A protein surface that combines greasy patches, charged side chains and an exposed strand edge poses a mixed chemical problem: a binder must cover the nonpolar parts while compensating each polar group for the water it loses. The target here, bacterial 3-dehydroquinate dehydratase, presents such a surface.

Target sequence: MIKILVIHGPNLNLLGKREPEIYGKITIEDINKKLKEAAKKKKVTLEIFQSNHEGEIVDKIGKGKFKYNALLINPAAYTHTSVAIRDAILAIGIPTVEVHLSNIYAREDFRHNSLIASVVKGQISGFGVDSYLYGLDAAISLARN

The starting design is a 65-residue minibinder: MKLSKEKFQVKELFKRRSRAKGFEPKESYRLEEILGEPVVFLVVNHYNPKTGEKFTIMFPMEPDQ

A model of the two together, with the target as the first chain:
């Protein structure tokens, strides 16, 4: 059975719960429900993990070497700062797909640099939740090859 | 610079799926500097002219061998 690790980075647990009239109403739980439905149809297993803490994300990745066939990760703010997460992805060696809810390249200059983008198989960014669903499809395809 | 077989297969999968949803994928290349090293990305911009929706997929390319 193919098993995909999904990691949500810092503050994604607050998505849709803080000022939803301003930032939208979609929650991390809504995203996870859609991911689980898609995974069930594709007959793959998901493990979903959220953390605000860089070290917990690093440890979760590092412990996955013989447990997961692919990683789907939204590193959130750690996208731009975390060499540690980048190095953990390199060390584990499983196919990894990076996703973002928004187009990070249409934002501030410092948000243009993903330290993770060069060590993943692909990065998907754009409008909303579909980045995760596209990312899951990519991760499944990579896991089966 | 080349795209690995597995990345190429993923790229073509998403182009097929996005076309089926009305998107028009366009490929381009982007050079970025990451941790002092140049990295070439193949960038696929998917644009739906009917809805204005857009999303981007980037693949880091590998040196030729």
């Amino acid at each position: 059975m193919i098993k995909i690790l999904v990691i949500h980075g810092p503050n994604l647990n607050l998505l849709g719960k803080r000022e939803p009239e301003i930032y939208g109403k979609i929650t991390i739980e809504d995203i996870n429900k859609k991911l689980k439905e898609a995974a069930k149809k594709k007959k793959v297993t998901l493990e979903i993990f959220q953390s605000n803490h860089e070290g917990e994300i690093v440890d979760k990745i590092g412990k996955g070497k013989f447990k997961y066939n692919a990683l789907l990760i939204n590193p959130a703010a750690y996208t731009h700062t975390s060499v540690a997460i980048r190095d953990a992805i390199l060390a584990i060696g499983i196919p990894t797909v990076e996703v973002h809810l928004s187009n990070i390249y249409a934002r501030e200059d410092f948000r243009h640099n993903s330290l993770i983008a060069s060590v993943v198989k692909g990065q998907i960014s754009g409008f909303g939740v579909d980045s995760y669903l596209y990312g899951l499809d990519a991760a499944i395809s990579l896991a089966r090859n | 610079m080349k795209l690995s077989k597995e990345k190429f297969q993923v790229k073509e999968l998403f182009k097929r799926r996005s076309r089926a949803k009305g998107f028009e994928p366009k490929e381009s290349y982007r050079l970025e500097e990451i941790l002092g090293e140049p990295v070439v990305f193949l960038v696929v911009n998917h644009y739906n002219p009917k809805t204005g929706e857009k999303f981007t997929i980037m693949f880091p390319m590998e040196p030729d061998q």

None of these binders has been made or assayed, so all structures and binding effects are predictions. Each step makes one mutation in the working design, the best variant so far, and is compared with it.

Q: Binder K7, in helix 1, rests against target K121. What follows from K to S at position 7?

A: Predicted affinity increases greatly, and S7 enters the working design. The serine hydrogen-bonds to the backbone of target K121. Elsewhere, binder Q9 gains hydrogen bonds to target S141, and binder F23 meets target F127. Replacing a positive charge beside another lysine with a neutral hydrogen-bonding group probably explains the gain.

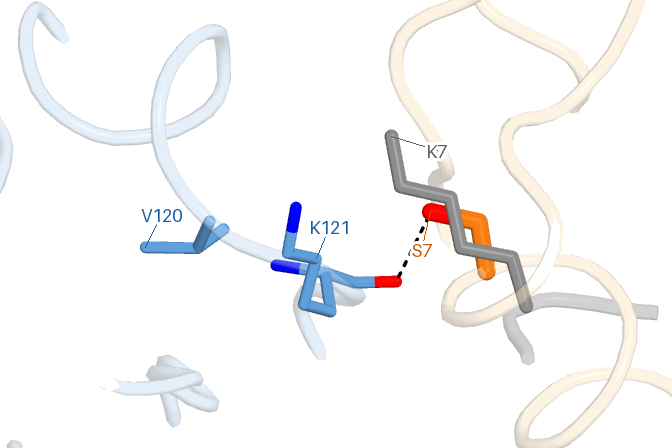
K to S at position 7 near target V120 and K121, with the old side chain gray, the new one orange and target residues blue. Here and below, any dashes link polar atoms that lie close in one sampled model; the discussion ignores those that don't recur across predictions.

Q: Further along helix 1, binder S18 only grazes target Y134. What does S to M at position 18 do?

A: Predicted affinity is about the same, so S18 stays. Methionine does lie against target Y134, but binder F23 leaves target F127, and the two effects may cancel.

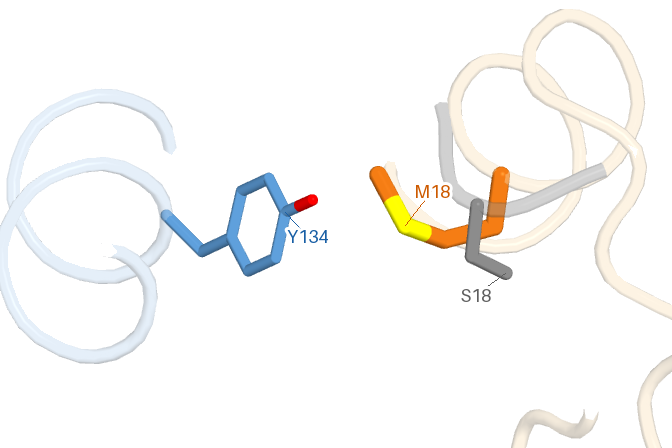
S to M at position 18, beside target Y134.

Q: Binder S7 hydrogen-bonds to the backbone of target K121. How does S to Q at position 7 compare?

A: The variant is predicted to bind about as well, and S7 remains. Glutamine makes the same backbone bond. Binder Q9 loses its bonds to target S141, while other contacts appear, including binder P60 with target V120. Being neutral and polar seems to matter more here than length.

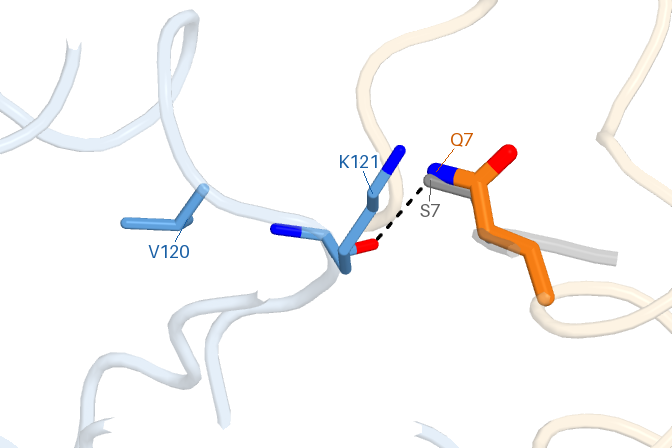
S to Q at position 7, with target V120 and K121.

Q: In strand 1, binder I34 sits against target L115. What happens with I to L at position 34?

A: Predicted affinity is far lower, and I34 is kept. The variant cannot be placed reliably on the target, so its contacts are unknown. Since the two residues are equal in size and both nonpolar, the position of the branch may be what counts.

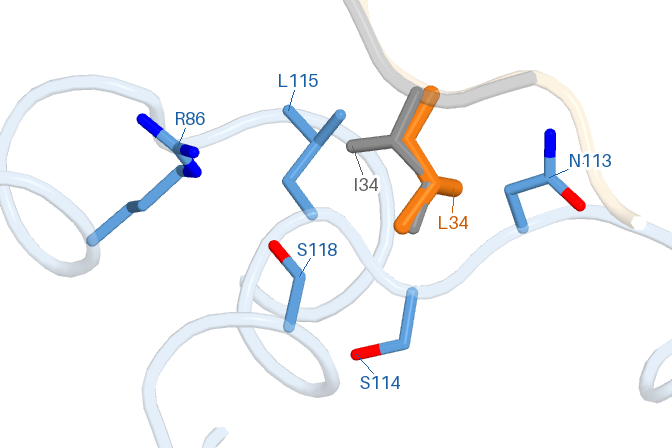
I to L at position 34, among target R86, L115 and S118.

Q: Binder K21, in helix 1, makes only glancing contact with target Y134. What comes of K to R at position 21?

A: The variant is predicted to bind better, and R21 joins the working design. Arginine lies against target F127 and forms a salt bridge with target D130. The charge is unchanged, so the benefit probably comes from its longer reach and flat guanidinium group, which suits both a ring and a carboxylate.

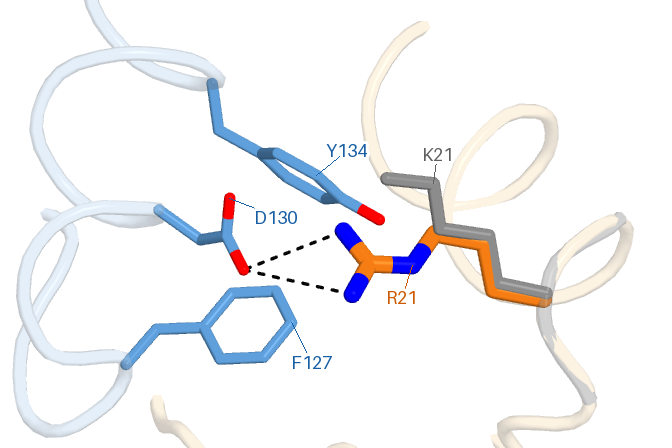
K to R at position 21, with target F127, D130 and Y134.

Q: Binder F41, in strand 2, covers A117 and S118 in a target loop. How does F to H at position 41 fare?

A: Predicted affinity decreases sharply, so F41 stays. No trustworthy bound structure emerges. Histidine is smaller and more polar, and is probably a poor cover for this patch.

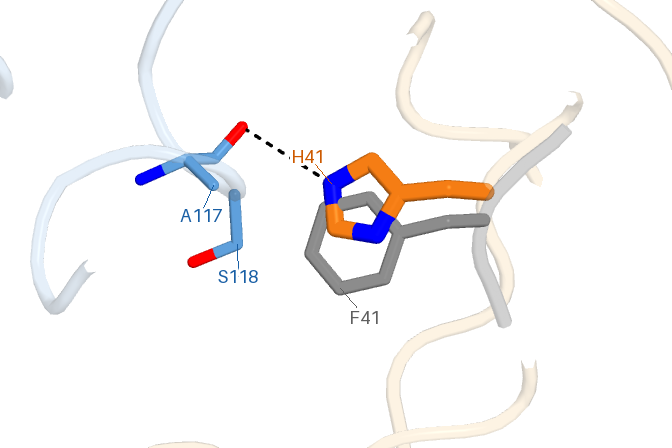
F to H at position 41, next to target A117 and S118.

Q: In strand 3, binder T56 pairs with target S125 through a backbone hydrogen bond. What is the effect of T to L at position 56?

A: This variant is predicted to bind much worse and is set aside. The backbone bond survives and leucine reaches target Y105, but helix 1 suffers: binder L13 leaves target D137 and A138, and binder R17 leaves target Y134 and nears the like-charged target K42. The bulkier side chain may shift how the binder sits.

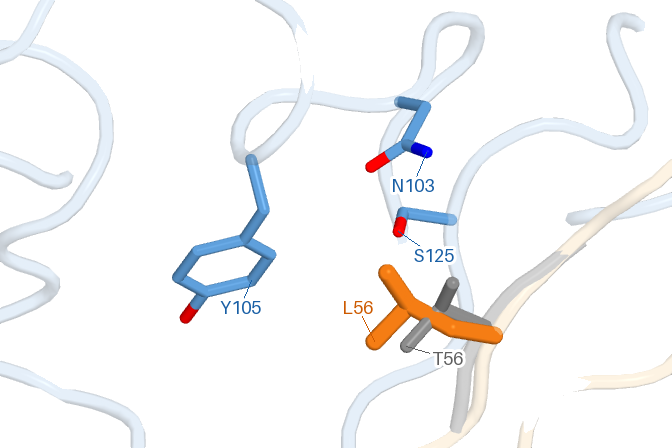
T to L at position 56, with target N103, Y105 and S125.

Q: With binder T56 still paired to target S125, what about T to M at position 56?

A: Again predicted affinity is much lower, and T56 stays. Methionine also keeps the backbone bond and touches target Y105, but those helix contacts persist, so their loss cannot explain both results. The site may prefer threonine's small size, its hydroxyl or its strand-favoring branch near the backbone.

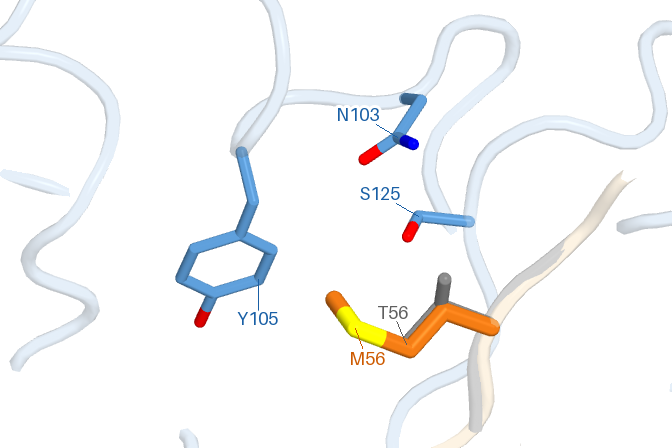
T to M at position 56, with target N103, Y105 and S125.

Q: Back in strand 1, binder I34 leans on target L115. What does I to A at position 34 bring?

A: A large decrease in predicted affinity leaves I34 in place. The bound arrangement is uncertain, but alanine is probably too short to cover target L115. Together with the leucine result, this suggests that both bulk and shape matter.

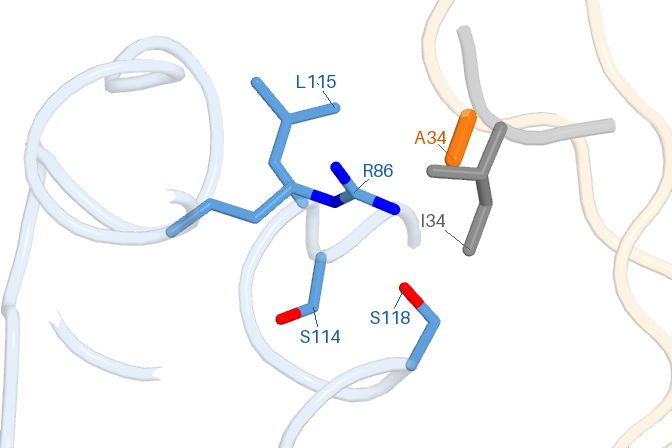
I to A at position 34, near target R86, L115 and S118.

Q: Binder F55, in strand 3, touches target I124, G126, F127 and Y134. What follows from F to L at position 55?

A: Predicted affinity hardly moves, and F55 is retained. Of those partners, leucine keeps only F127. However, binder F14 picks up target I124, binder T56 hydrogen-bonds to target N103, and binder M58 settles against target Q123, which may compensate.

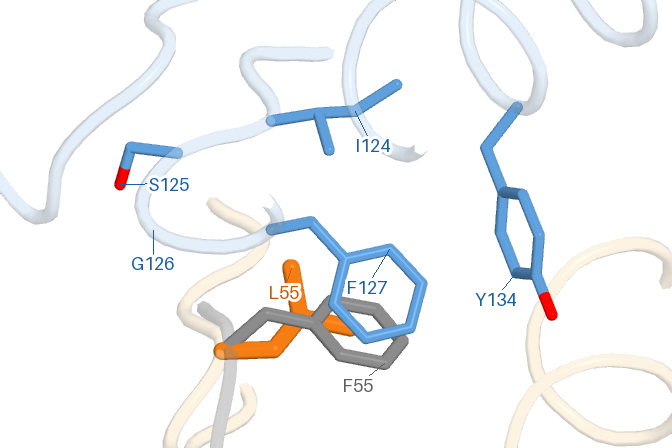
F to L at position 55, with target I124, G126, F127 and Y134.

Q: In helix 1, binder Q9 hydrogen-bonds to target S141 and touches target N145. How does Q to L at position 9 turn out?

A: Predicted binding is much the same, so Q9 stays. Leucine gives up the hydrogen bonds but contacts both residues. Those bonds may be worth little more than the ones water would supply.

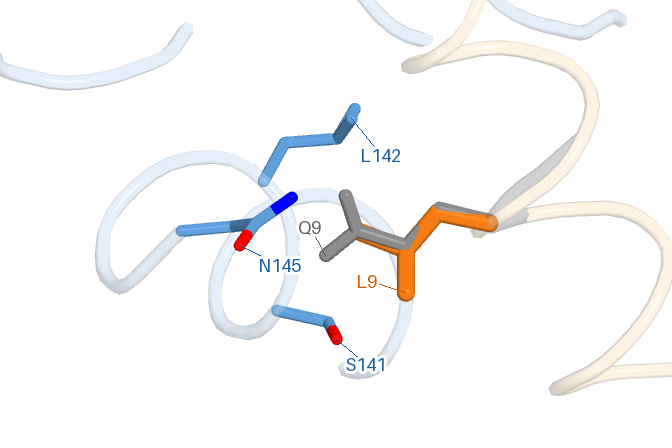
Q to L at position 9, beside target S141, L142 and N145.

Q: Binder L35, in a loop, nestles against target V83, R86 and L115. What happens with L to F at position 35?

A: The variant is predicted to bind far worse, and L35 remains. There is no dependable model of the complex to inspect, but a rigid ring may be too large for this space.

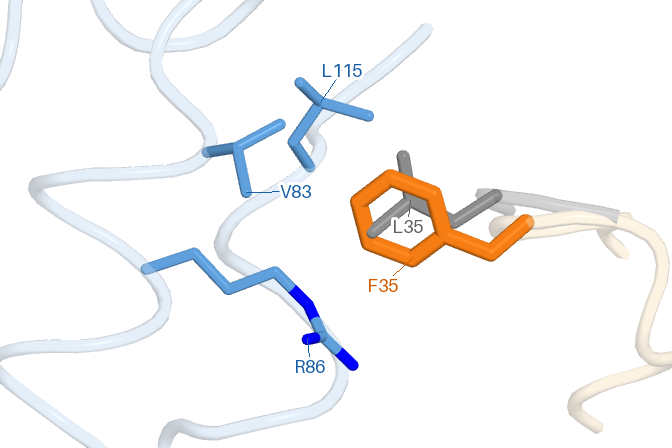
L to F at position 35, among target V83, R86 and L115.

Q: From another loop, binder F23 contacts target F127. What does F to V at position 23 do?

A: Predicted affinity is essentially unchanged, and the working design keeps F23. Valine makes no lasting contact with the target, while binder R21 gains a hydrogen bond to target Y134. The ring may be dispensable because binder R21 and F55 also cover target F127.

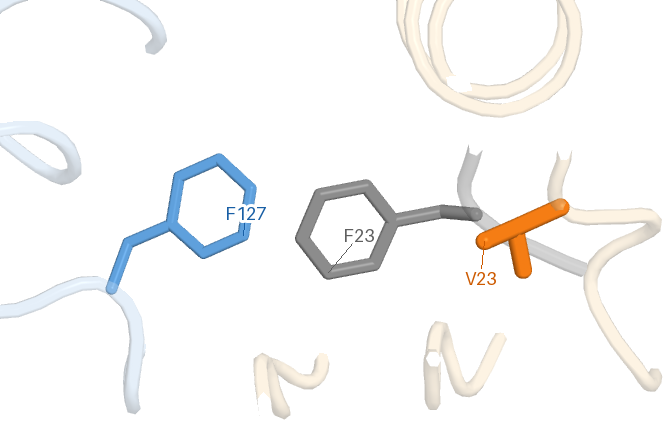
F to V at position 23, near target F127.

Q: Binder M58, in strand 3, shares a backbone hydrogen bond with target Q123. What comes of M to S at position 58?

A: Predicted affinity is lower, so M58 stays. Serine preserves the backbone bond, and the shifts elsewhere, such as binder Q9 leaving target N145, also occur in a variant with no penalty. The contacts do not clearly explain this result.

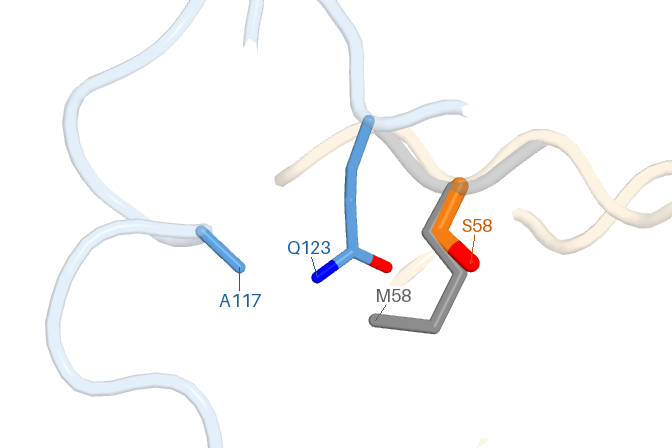
M to S at position 58, with target A117 and Q123.

Q: Binder L13, in helix 1, lies across D137 and A138 of a target helix. How does L to V at position 13 fare?

A: Predicted affinity decreases steeply, and L13 is kept. Valine touches target D137 but no longer A138. Its shorter reach and weaker preference for helices may both contribute.

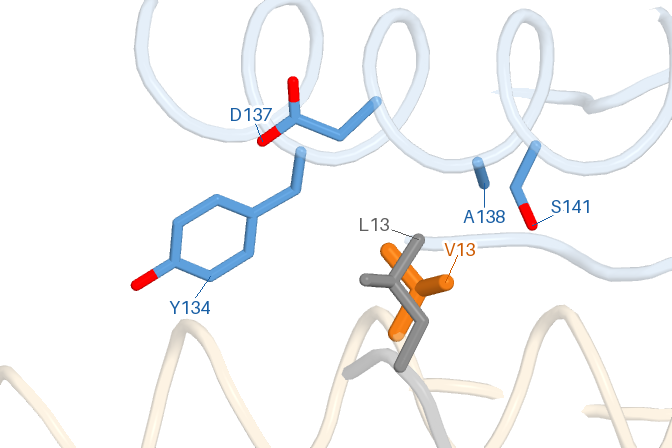
L to V at position 13, facing target Y134, D137, A138 and S141.

Q: Binder L35 meets target V83, R86 and L115 from its loop. What is the effect of L to M at position 35?

A: The variant is predicted to bind worse and is not carried forward. Methionine reaches the same partners, while binder L13 loses target A138. As phenylalanine also fares poorly, leucine's compact, branched shape seems to fit best.

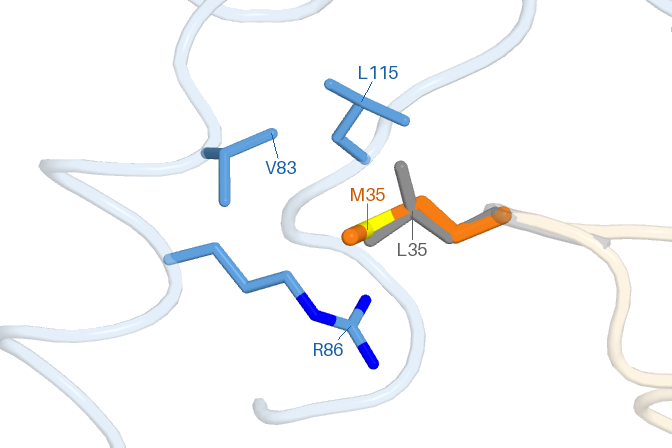
L to M at position 35, among target V83, R86 and L115.

Q: In strand 3, binder I57 rests on target I124. What follows from I to T at position 57?

A: Predicted affinity is much higher, and T57 enters the working design. Threonine still touches target I124, binder F14 gains target I124 and G135, and binder M58 lies against target Q123. A smaller side chain with the same branching may let strand and helix seat more closely. The F14 contact with target I124 is unlikely to suffice, since several poorer variants share it.

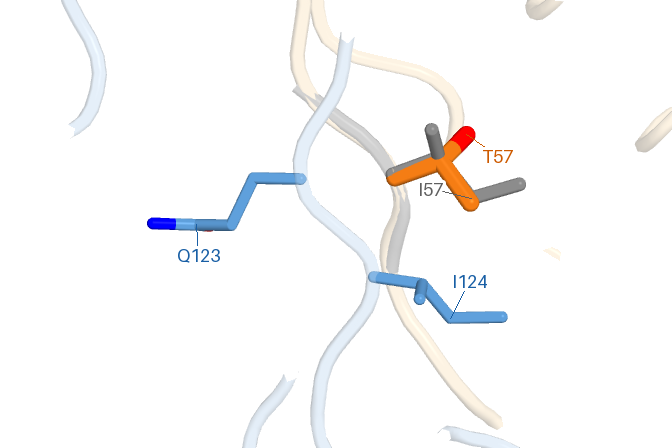
I to T at position 57, beside target Q123 and I124.

The best design overall carries S7, R21 and T57. It is predicted to bind far better than the start, and its interface is modelled with confidence.

Final sequence: MKLSKESFQVKELFKRRSRARGFEPKESYRLEEILGEPVVFLVVNHYNPKTGEKFTTMFPMEPDQ

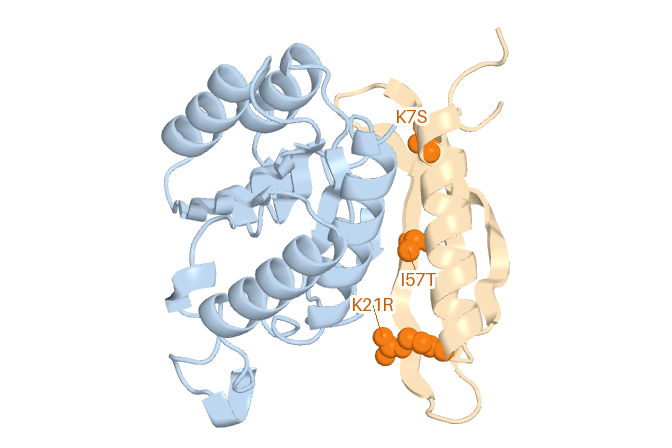
The whole final complex, with the target pale blue, the binder pale orange and side chains that differ from the start as orange spheres.

The predictions favor a binder whose backbone at positions 56 and 58 pairs with target S125 and Q123, with compact threonines at 56 and 57 and methionine over serine at 58. Closely fitted nonpolar side chains carry the surrounding interface: binder I34 and L35 around target L115, binder F41 over target A117 and S118, and binder L13 against target D137 and A138. Near the target's charges, they favor a neutral hydrogen-bonding residue at binder position 7, beside target K121, and arginine at 21, reaching target F127 and D130.

Binder positions 9, 18, 23 and 55 tolerate the substitutions tried, with no predicted gain. The choices to avoid are lysine at 7, long nonpolar side chains at 56, isoleucine at 57, a shorter residue at 13, a polar ring at 41, and even conservative changes of shape at 34 and 35.